# Swaps in an antibody Fv against a bacterial tRNA-binding domain

The target was the tRNA-binding domain of the phenylalanine–tRNA ligase beta subunit from Helicobacter hepaticus. Its site was mostly loops, rich in charged side chains.

Target sequence: LKMPQKVVVGKILSLTPHPDADKLNVCKVSIGSQELQIVCGANNVKANQYVAVALEGAVIPHTKSGEIVIKQTNLRGIESCGMLCSSVELGLPKINDGIMVLDSTAGHLELGVELG

Starting Fv: VH: EVQLLESGGGLVQPGGSLRLSCAASGFTVSDYGMSWVRQAPGKGLEWVSSIDDDGGSTYYADSVKGRFTISRDNSKNTLYLQMNSLRAEDTAVYYCARIGGEYYGDDGAMGVWGQGTTVTVSS VL: QAVLTQPASLSASPGASASLTCTLRSGLNVGKSMIQWYQQKPGSPPQYLLRYYSDLDKQQGSGVPSRFSGSKDASANAGILLISGLQSEDEADYYCMISHKLLLVFGGGTKLTVL

Here is the predicted structure of the unmutated complex.
Amino acid sequence: LKMPQKVVVGKILSLTPHPDADKLNVCKVSIGSQELQIVCGANNVKANQYVAVALEGAVIPHTKSGEIVIKQTNLRGIESCGMLCSSVELGLPKINDGIMVLDSTAGHLELGVELG
Amino acid sequence: EVQLLESGGGLVQPGGSLRLSCAASGFTVSDYGMSWVRQAPGKGLEWVSSIDDDGGSTYYADSVKGRFTISRDNSKNTLYLQMNSLRAEDTAVYYCARIGGEYYGDDGAMGVWGQGTTVTVSS
Amino acid sequence: QAVLTQPASLSASPGASASLTCTLRSGLNVGKSMIQWYQQKPGSPPQYLLRYYSDLDKQQGSGVPSRFSGSKDASANAGILLISGLQSEDEADYYCMISHKLLLVFGGGTKLTVL
């Protein structure tokens, strides 16, 4: 089982609805060393969740578009500086409907630590 | 390899019912939004209904709301459209389509279509 | 009033360009809309061509030639599909589509004839 590089623990600090897209949220996500703006279409995003954050340059093998390299992008006029990953996109069994929510009850989750 | 195949069309009287099926292969139907789009003879495309990939929220065009129900059966990898109280204006070719999957953050493109199944509502 | 309006037909010569318009009704803003385009040839299901929100947020469908492109005319409140270097196989019906209040809405379609 091989985890992509540059996928780190993050925490959703807050989110607001995207002004021009009905199903997107603009998330503020901490990775410890910095806060990132990430646009996400999953309906299970909520503040205070611990999540898998793919940083710029991460190679994500199992997206619906196949393998992609994460880059800063513009989604309906809003910059997105990373990706909140589902477990399936990372090559893991399906855990959630939507993004993978990390379980903090099993131990300490440190922001910015790579998951692999 | 990714394919959609509609079935279940036919001739039905006004007020009758019909269930359309859309068998998916090459992907898991519950991982994608799915849509039904119809086209009356000689007319344009009309979106009918969608079911999303995030717990199965459903959406309907006003013209079919209350009469049609979209659903899926994950064990059969199949999308359904239950059509009740059919009217002559429901006569059309019905296509199923898969929504999304072109980019991360992509929420809307219907990139995979079936060949369609024909529903005729006539007395 | 229709949500999206397309001209019923358009003709253009092989090798030329065709510009297909999709006008949003009053009260909708093309600048805040993701405009999608679909092609349908006789006897076949529709096929996704591309979507366009801005030059920074657009997407070409798989296998769709680069001579198909999207843009917007804000003064006309319209999405635009440009087809350059027209070929005979481009003769088809073309539909625009948007999401409006979580509902998907198609335009009436344009029949493109290549003469």

HC and LC mark the binder's heavy and light chains, each numbered sequentially; residues without a prefix are the target's. Every structure and outcome here came from a prediction, and none from an experiment.

Initially, the HC loops met Lys23, Asn43, Lys64, Ser65 and Arg76, while the LC loops lay against Asp20, Asp22, Lys23 and the stretch from Asn74 to Arg76. Each mutant was built on and compared with the reference, the best design so far.

## 1. LC L102N

LC L102N, in CDR-L3, left predicted affinity about level and was not kept. The leucine had rested against Asp22 and Lys23; asparagine gave that up but retained the backbone hydrogen bond to Asp22. New contacts from HC Tyr104 to Gly41 and Ser86 may have compensated.

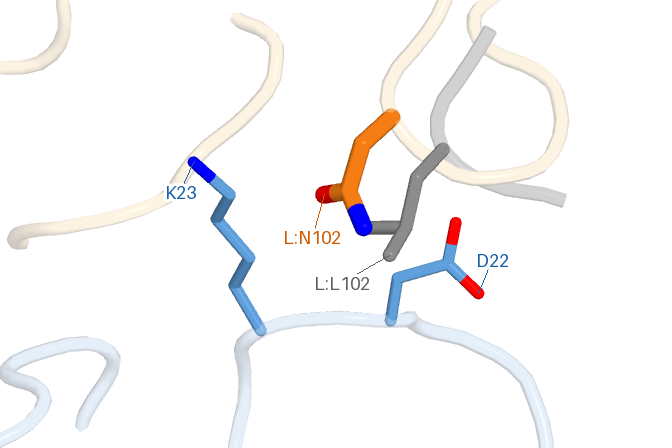
LC L102N beside Asp22 and Lys23, with the old side chain gray, the new one orange and target residues blue. The close-ups each come from a single predicted structure, whose polar contacts are dashed; the text counts only contacts that most of the models share.

## 2. LC D57N

LC D57N, in CDR-L2, was a large predicted loss. The aspartate had touched Asn74 and Leu75 and hydrogen-bonded to the Arg76 backbone, whereas the mutant could not be placed reliably. Asparagine is nearly the same size, so the carboxylate's charge or its strength as an acceptor probably mattered.

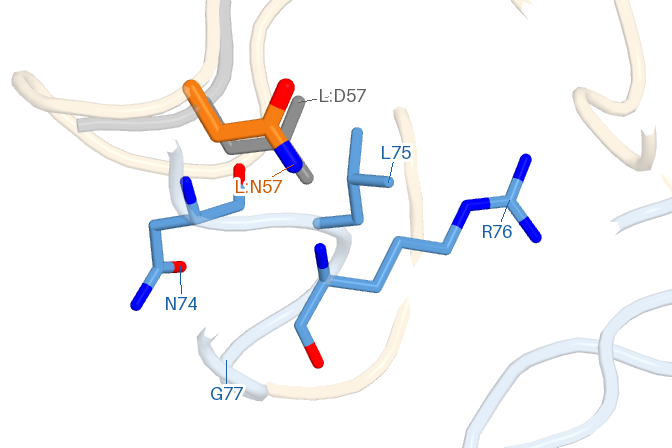
LC D57N laid onto the reference pose, near Asn74, Leu75 and Arg76.

## 3. LC K32N

Predicted affinity fell with LC K32N, in CDR-L1. The lysine had lain against Asp20, and no dependable arrangement emerged without it. A short, neutral amide presumably lacked the reach and charge to complement that acid.

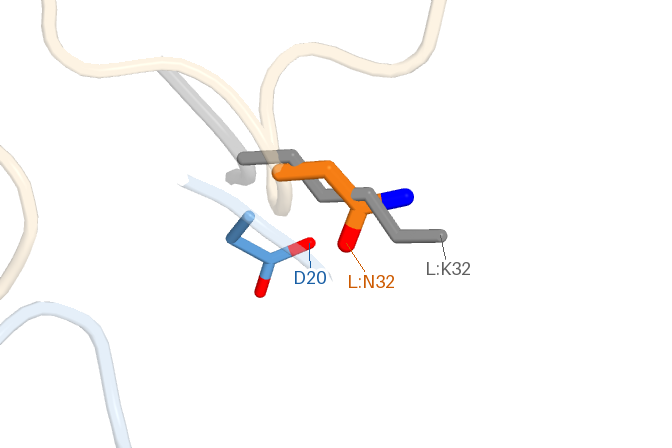
LC K32N beside Asp20.

## 4. HC D54T and Y59V

Pairing HC D54T with HC Y59V, both in CDR-H2, gave a far poorer predicted binder. HC Asp54 had hydrogen-bonded to Asn43, and HC Tyr59 had leaned on Lys23. The new pose was uncertain; short, beta-branched residues may have served those contacts badly, but neither swap could be blamed individually.

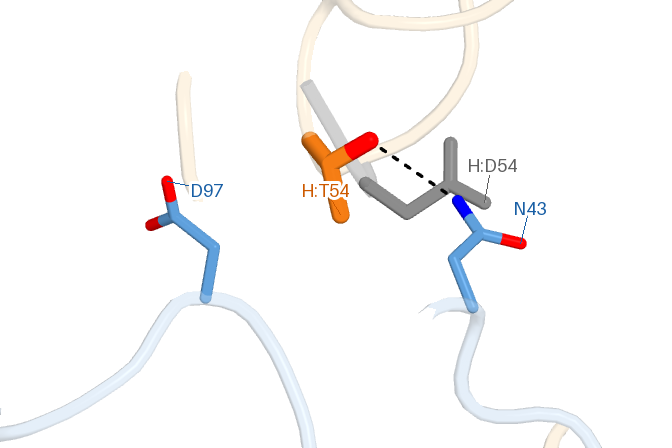
HC D54T near Asn43 and Asp97.

## 5. HC G101H

HC G101H, in CDR-H3, was a predicted loss. The glycine's backbone had hydrogen-bonded to Ser65, and the histidine mutant had no well-defined placement. The loop may have needed glycine's conformational freedom, or lacked room for a ring.

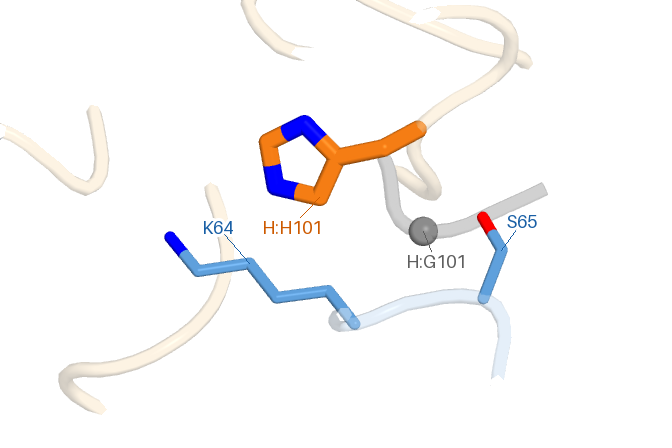
HC G101H beside Lys64 and Ser65.

## 6. HC D107I

With HC D107I, also in CDR-H3, predicted affinity fell steeply. The swap removed a salt bridge to Arg76 and left the binding mode unresolved. Isoleucine cannot pair with a guanidinium group, which suggested that Arg76 needed an acidic partner.

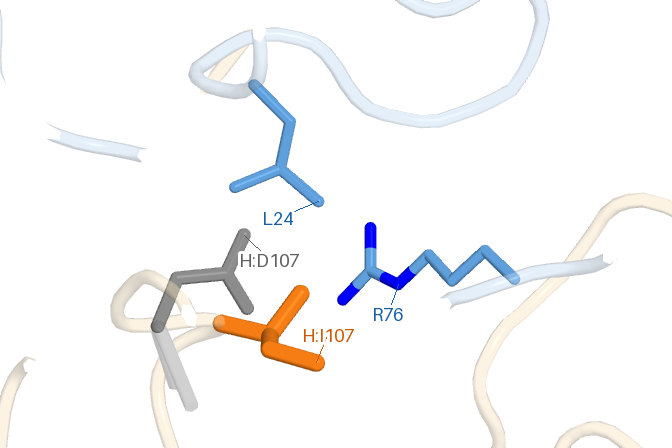
HC D107I laid onto the reference pose, near Leu24 and Arg76.

## 7. HC G105T and LC L56S

HC G105T in CDR-H3 with LC L56S in CDR-L2 made little predicted difference, and the reference stood. The glycine had only grazed Leu24, whereas threonine settled against Leu75; serine loosened the leucine's contact with Asn74. The pose also shifted, with HC Glu102 gaining hydrogen bonds to Ser65 as HC Gly101 lost its own, so opposing effects may have cancelled.

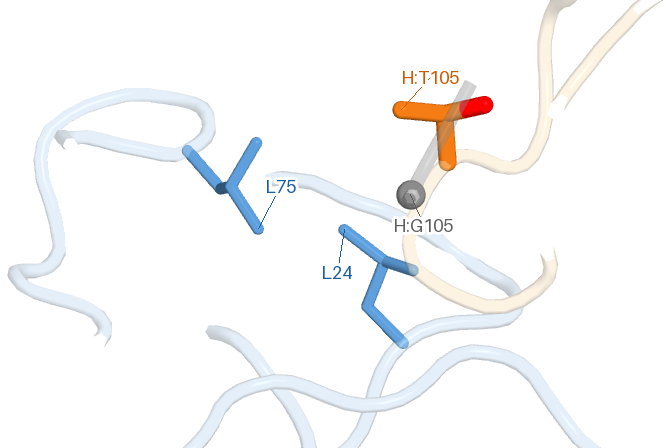
HC G105T with Leu24 and Leu75.

## 8. HC Y32P and D54Q

HC Y32P in CDR-H1 with HC D54Q in CDR-H2 brought a large predicted loss. The old residues had contacted Lys64 and Asn43, respectively, and the new complex was too uncertain to read. Proline removes the aromatic ring and constrains the backbone, but this mutant alone could not separate the swaps.

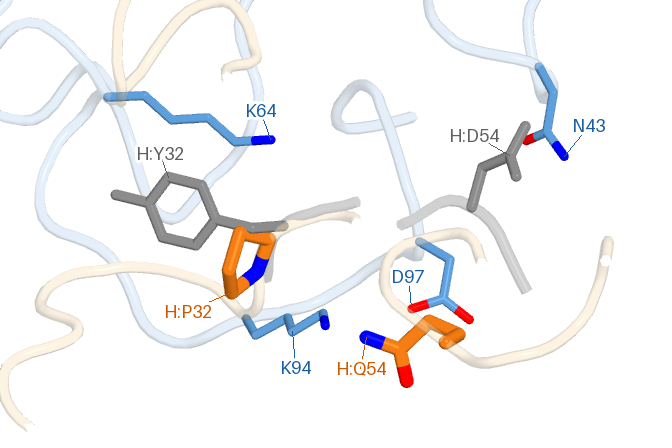
HC Y32P and D54Q laid onto the reference pose, with Asn43, Lys64, Lys94 and Asp97.

## 9. HC G105W

HC G105W left predicted affinity essentially unchanged and was dropped. Tryptophan reached Leu75 where glycine had brushed Leu24, while HC Tyr59 lost touch with Lys23. There was evidently room for bulk here, but no net reward.

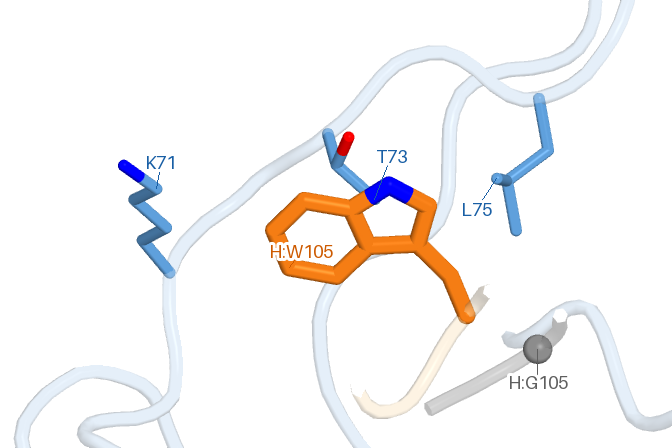
HC G105W near Lys71, Thr73 and Leu75.

## 10. HC D54Q

HC D54Q alone gave a far better predicted binder, which became the reference. Aspartate had engaged only Asn43; glutamine hydrogen-bonded to the backbones of Gly41 and Asn43 and nestled against Ala42 and Asn43. Its extra length and amide donor probably suited the exposed main chain. By implication, HC Y32P was the likely culprit in mutant 8.

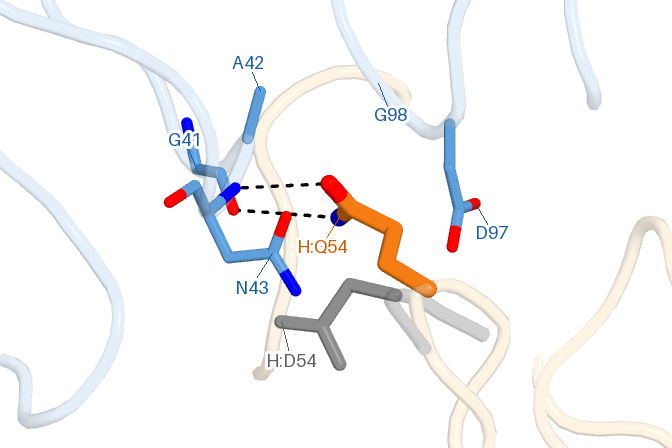
HC D54Q beside Gly41, Ala42 and Asn43.

## 11. HC D106F

HC D106F, in CDR-H3, produced a poorer predicted binder. Neither residue held a steady target contact, and elsewhere HC Tyr59 gained a hydrogen bond to Lys23 and HC Tyr104 reached Leu24. The contacts did not explain the result.

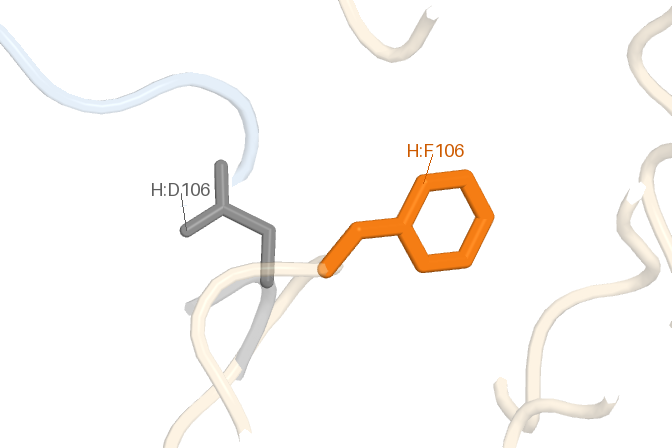
HC D106F, with the reference binder laid onto the new pose and no target residue close enough to draw.

## 12. LC Y53D

Predicted affinity fell sharply with LC Y53D, in CDR-L2. The tyrosine had lain along Arg76 while hydrogen-bonding to its backbone and to Asp20; the mutant found no convincing pose. Aspartate probably failed twice over, removing the ring and bringing negative charge toward Asp20.

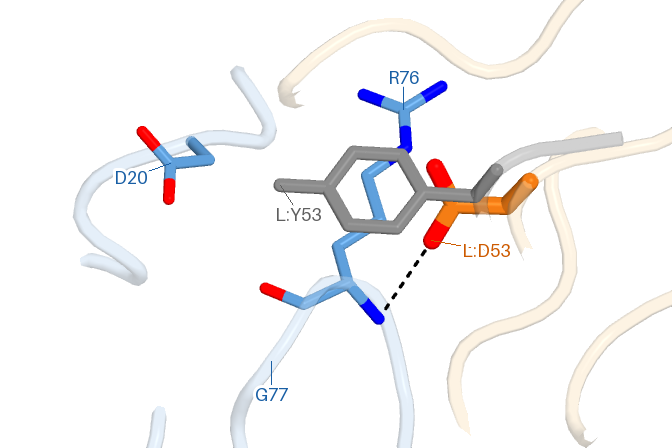
LC Y53D with Asp20, Arg76 and Gly77.

## 13. HC G108Y and LC S99D

HC G108Y in CDR-H3 with LC S99D in CDR-L3 was a predicted gain, and both were carried forward. Neither old residue had consistently touched the target. The tyrosine now met Lys23, and the aspartate formed a salt bridge with Arg76 despite sitting near Asp22. Arg76 also exchanged its bridge to HC Asp107 for one to HC Asp106. Either swap, or both, could have been responsible.

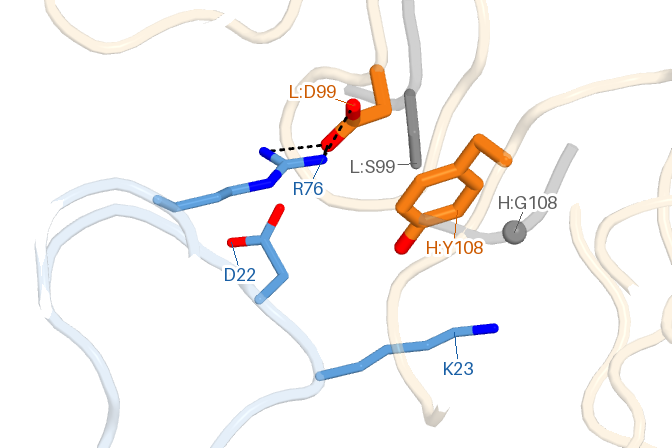
HC G108Y and LC S99D with Asp22, Lys23 and Arg76.

## 14. HC G105T

Predicted affinity rose with HC G105T alone, making this the reference. Glycine had skimmed Lys23, Leu24 and Gly41, and threonine merely brushed Leu24. However, HC Glu102 gained hydrogen bonds to Thr63 and the Lys64 backbone, suggesting an indirect effect on loop shape. Mutant 7 may have differed because of LC L56S or its earlier background.

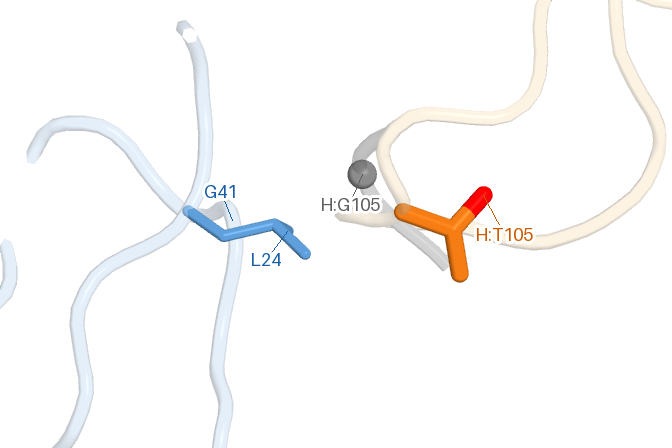
HC G105T near Leu24 and Gly41.

## 15. LC D57F

LC D57F made a far poorer predicted binder. The aspartate had still contacted Asn74 and the Arg76 backbone, and with phenylalanine no trustworthy pose remained. Since a similarly sized amide had also failed, the missing carboxylate was a likelier cause than bulk alone.

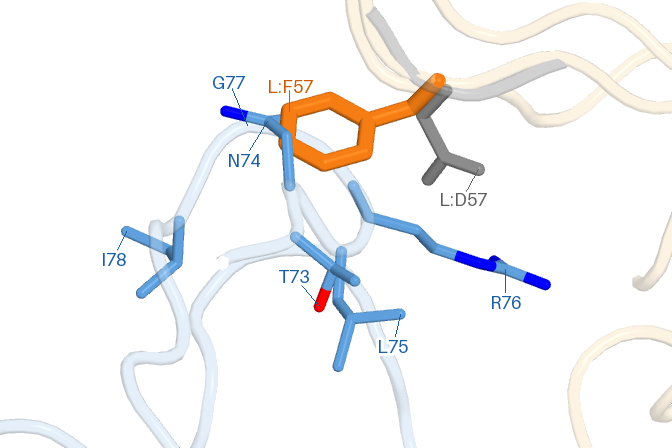
LC D57F laid onto the reference pose, beside the stretch from Thr73 to Ile78.

## 16. HC Y103D

HC Y103D, in CDR-H3, was a predicted loss. Aspartate kept the tyrosine's contacts with Thr63, Lys64 and Glu89 and added a hydrogen bond to the Lys64 backbone. But its charge sat near Glu89, and HC Glu102 lost its hold on Thr63 and Lys64. Those costs probably outweighed the new bond.

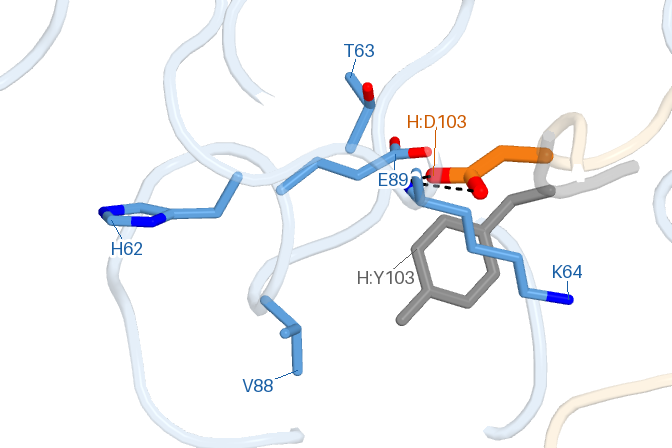
HC Y103D with Thr63, Lys64 and Glu89.

## What the target wanted

Mutant 14 was the best overall and a far better predicted binder than the start. It carried HC D54Q, G105T and G108Y, together with LC S99D.

Final Fv: VH: EVQLLESGGGLVQPGGSLRLSCAASGFTVSDYGMSWVRQAPGKGLEWVSSIDDQGGSTYYADSVKGRFTISRDNSKNTLYLQMNSLRAEDTAVYYCARIGGEYYTDDYAMGVWGQGTTVTVSS VL: QAVLTQPASLSASPGASASLTCTLRSGLNVGKSMIQWYQQKPGSPPQYLLRYYSDLDKQQGSGVPSRFSGSKDASANAGILLISGLQSEDEADYYCMIDHKLLLVFGGGTKLTVL

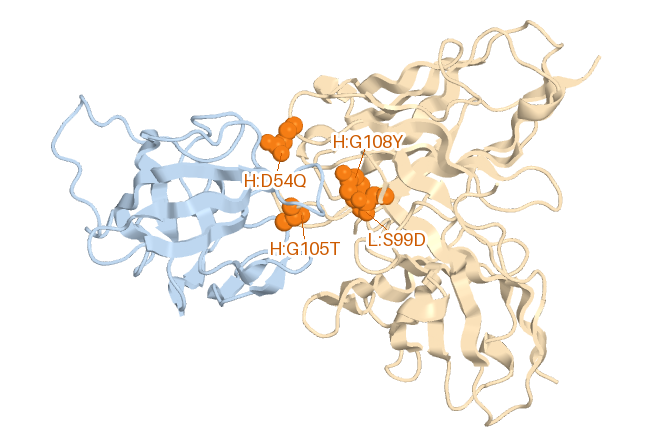
The final complex, with the target pale blue, the binder pale orange and side chains that differ from the start as orange spheres.

The predictions favored surrounding Arg76 with tyrosine at LC 53, aspartate at LC 57 for its backbone, and an acid for its side chain, first HC Asp107 and finally LC Asp99. Other charges were matched too: LC Lys32 with Asp20, HC Asp52 with Lys23, and HC Asp53 with Lys64.

They also favored glutamine at HC 54 for the main chain from Gly41 to Asn43, tyrosines at HC 32 and 103 against Lys64, and glycine at HC 101. Threonine at HC 105 helped in the later background, while HC Tyr108 and LC Asp99 were supported only as a pair. LC 102 tolerated asparagine.

The swaps to avoid, by these predictions, were those that stripped Arg76 of a partner, put acids in place of the tyrosines facing Asp20 or Glu89, or replaced the CDR-H3 aspartates with hydrophobic residues.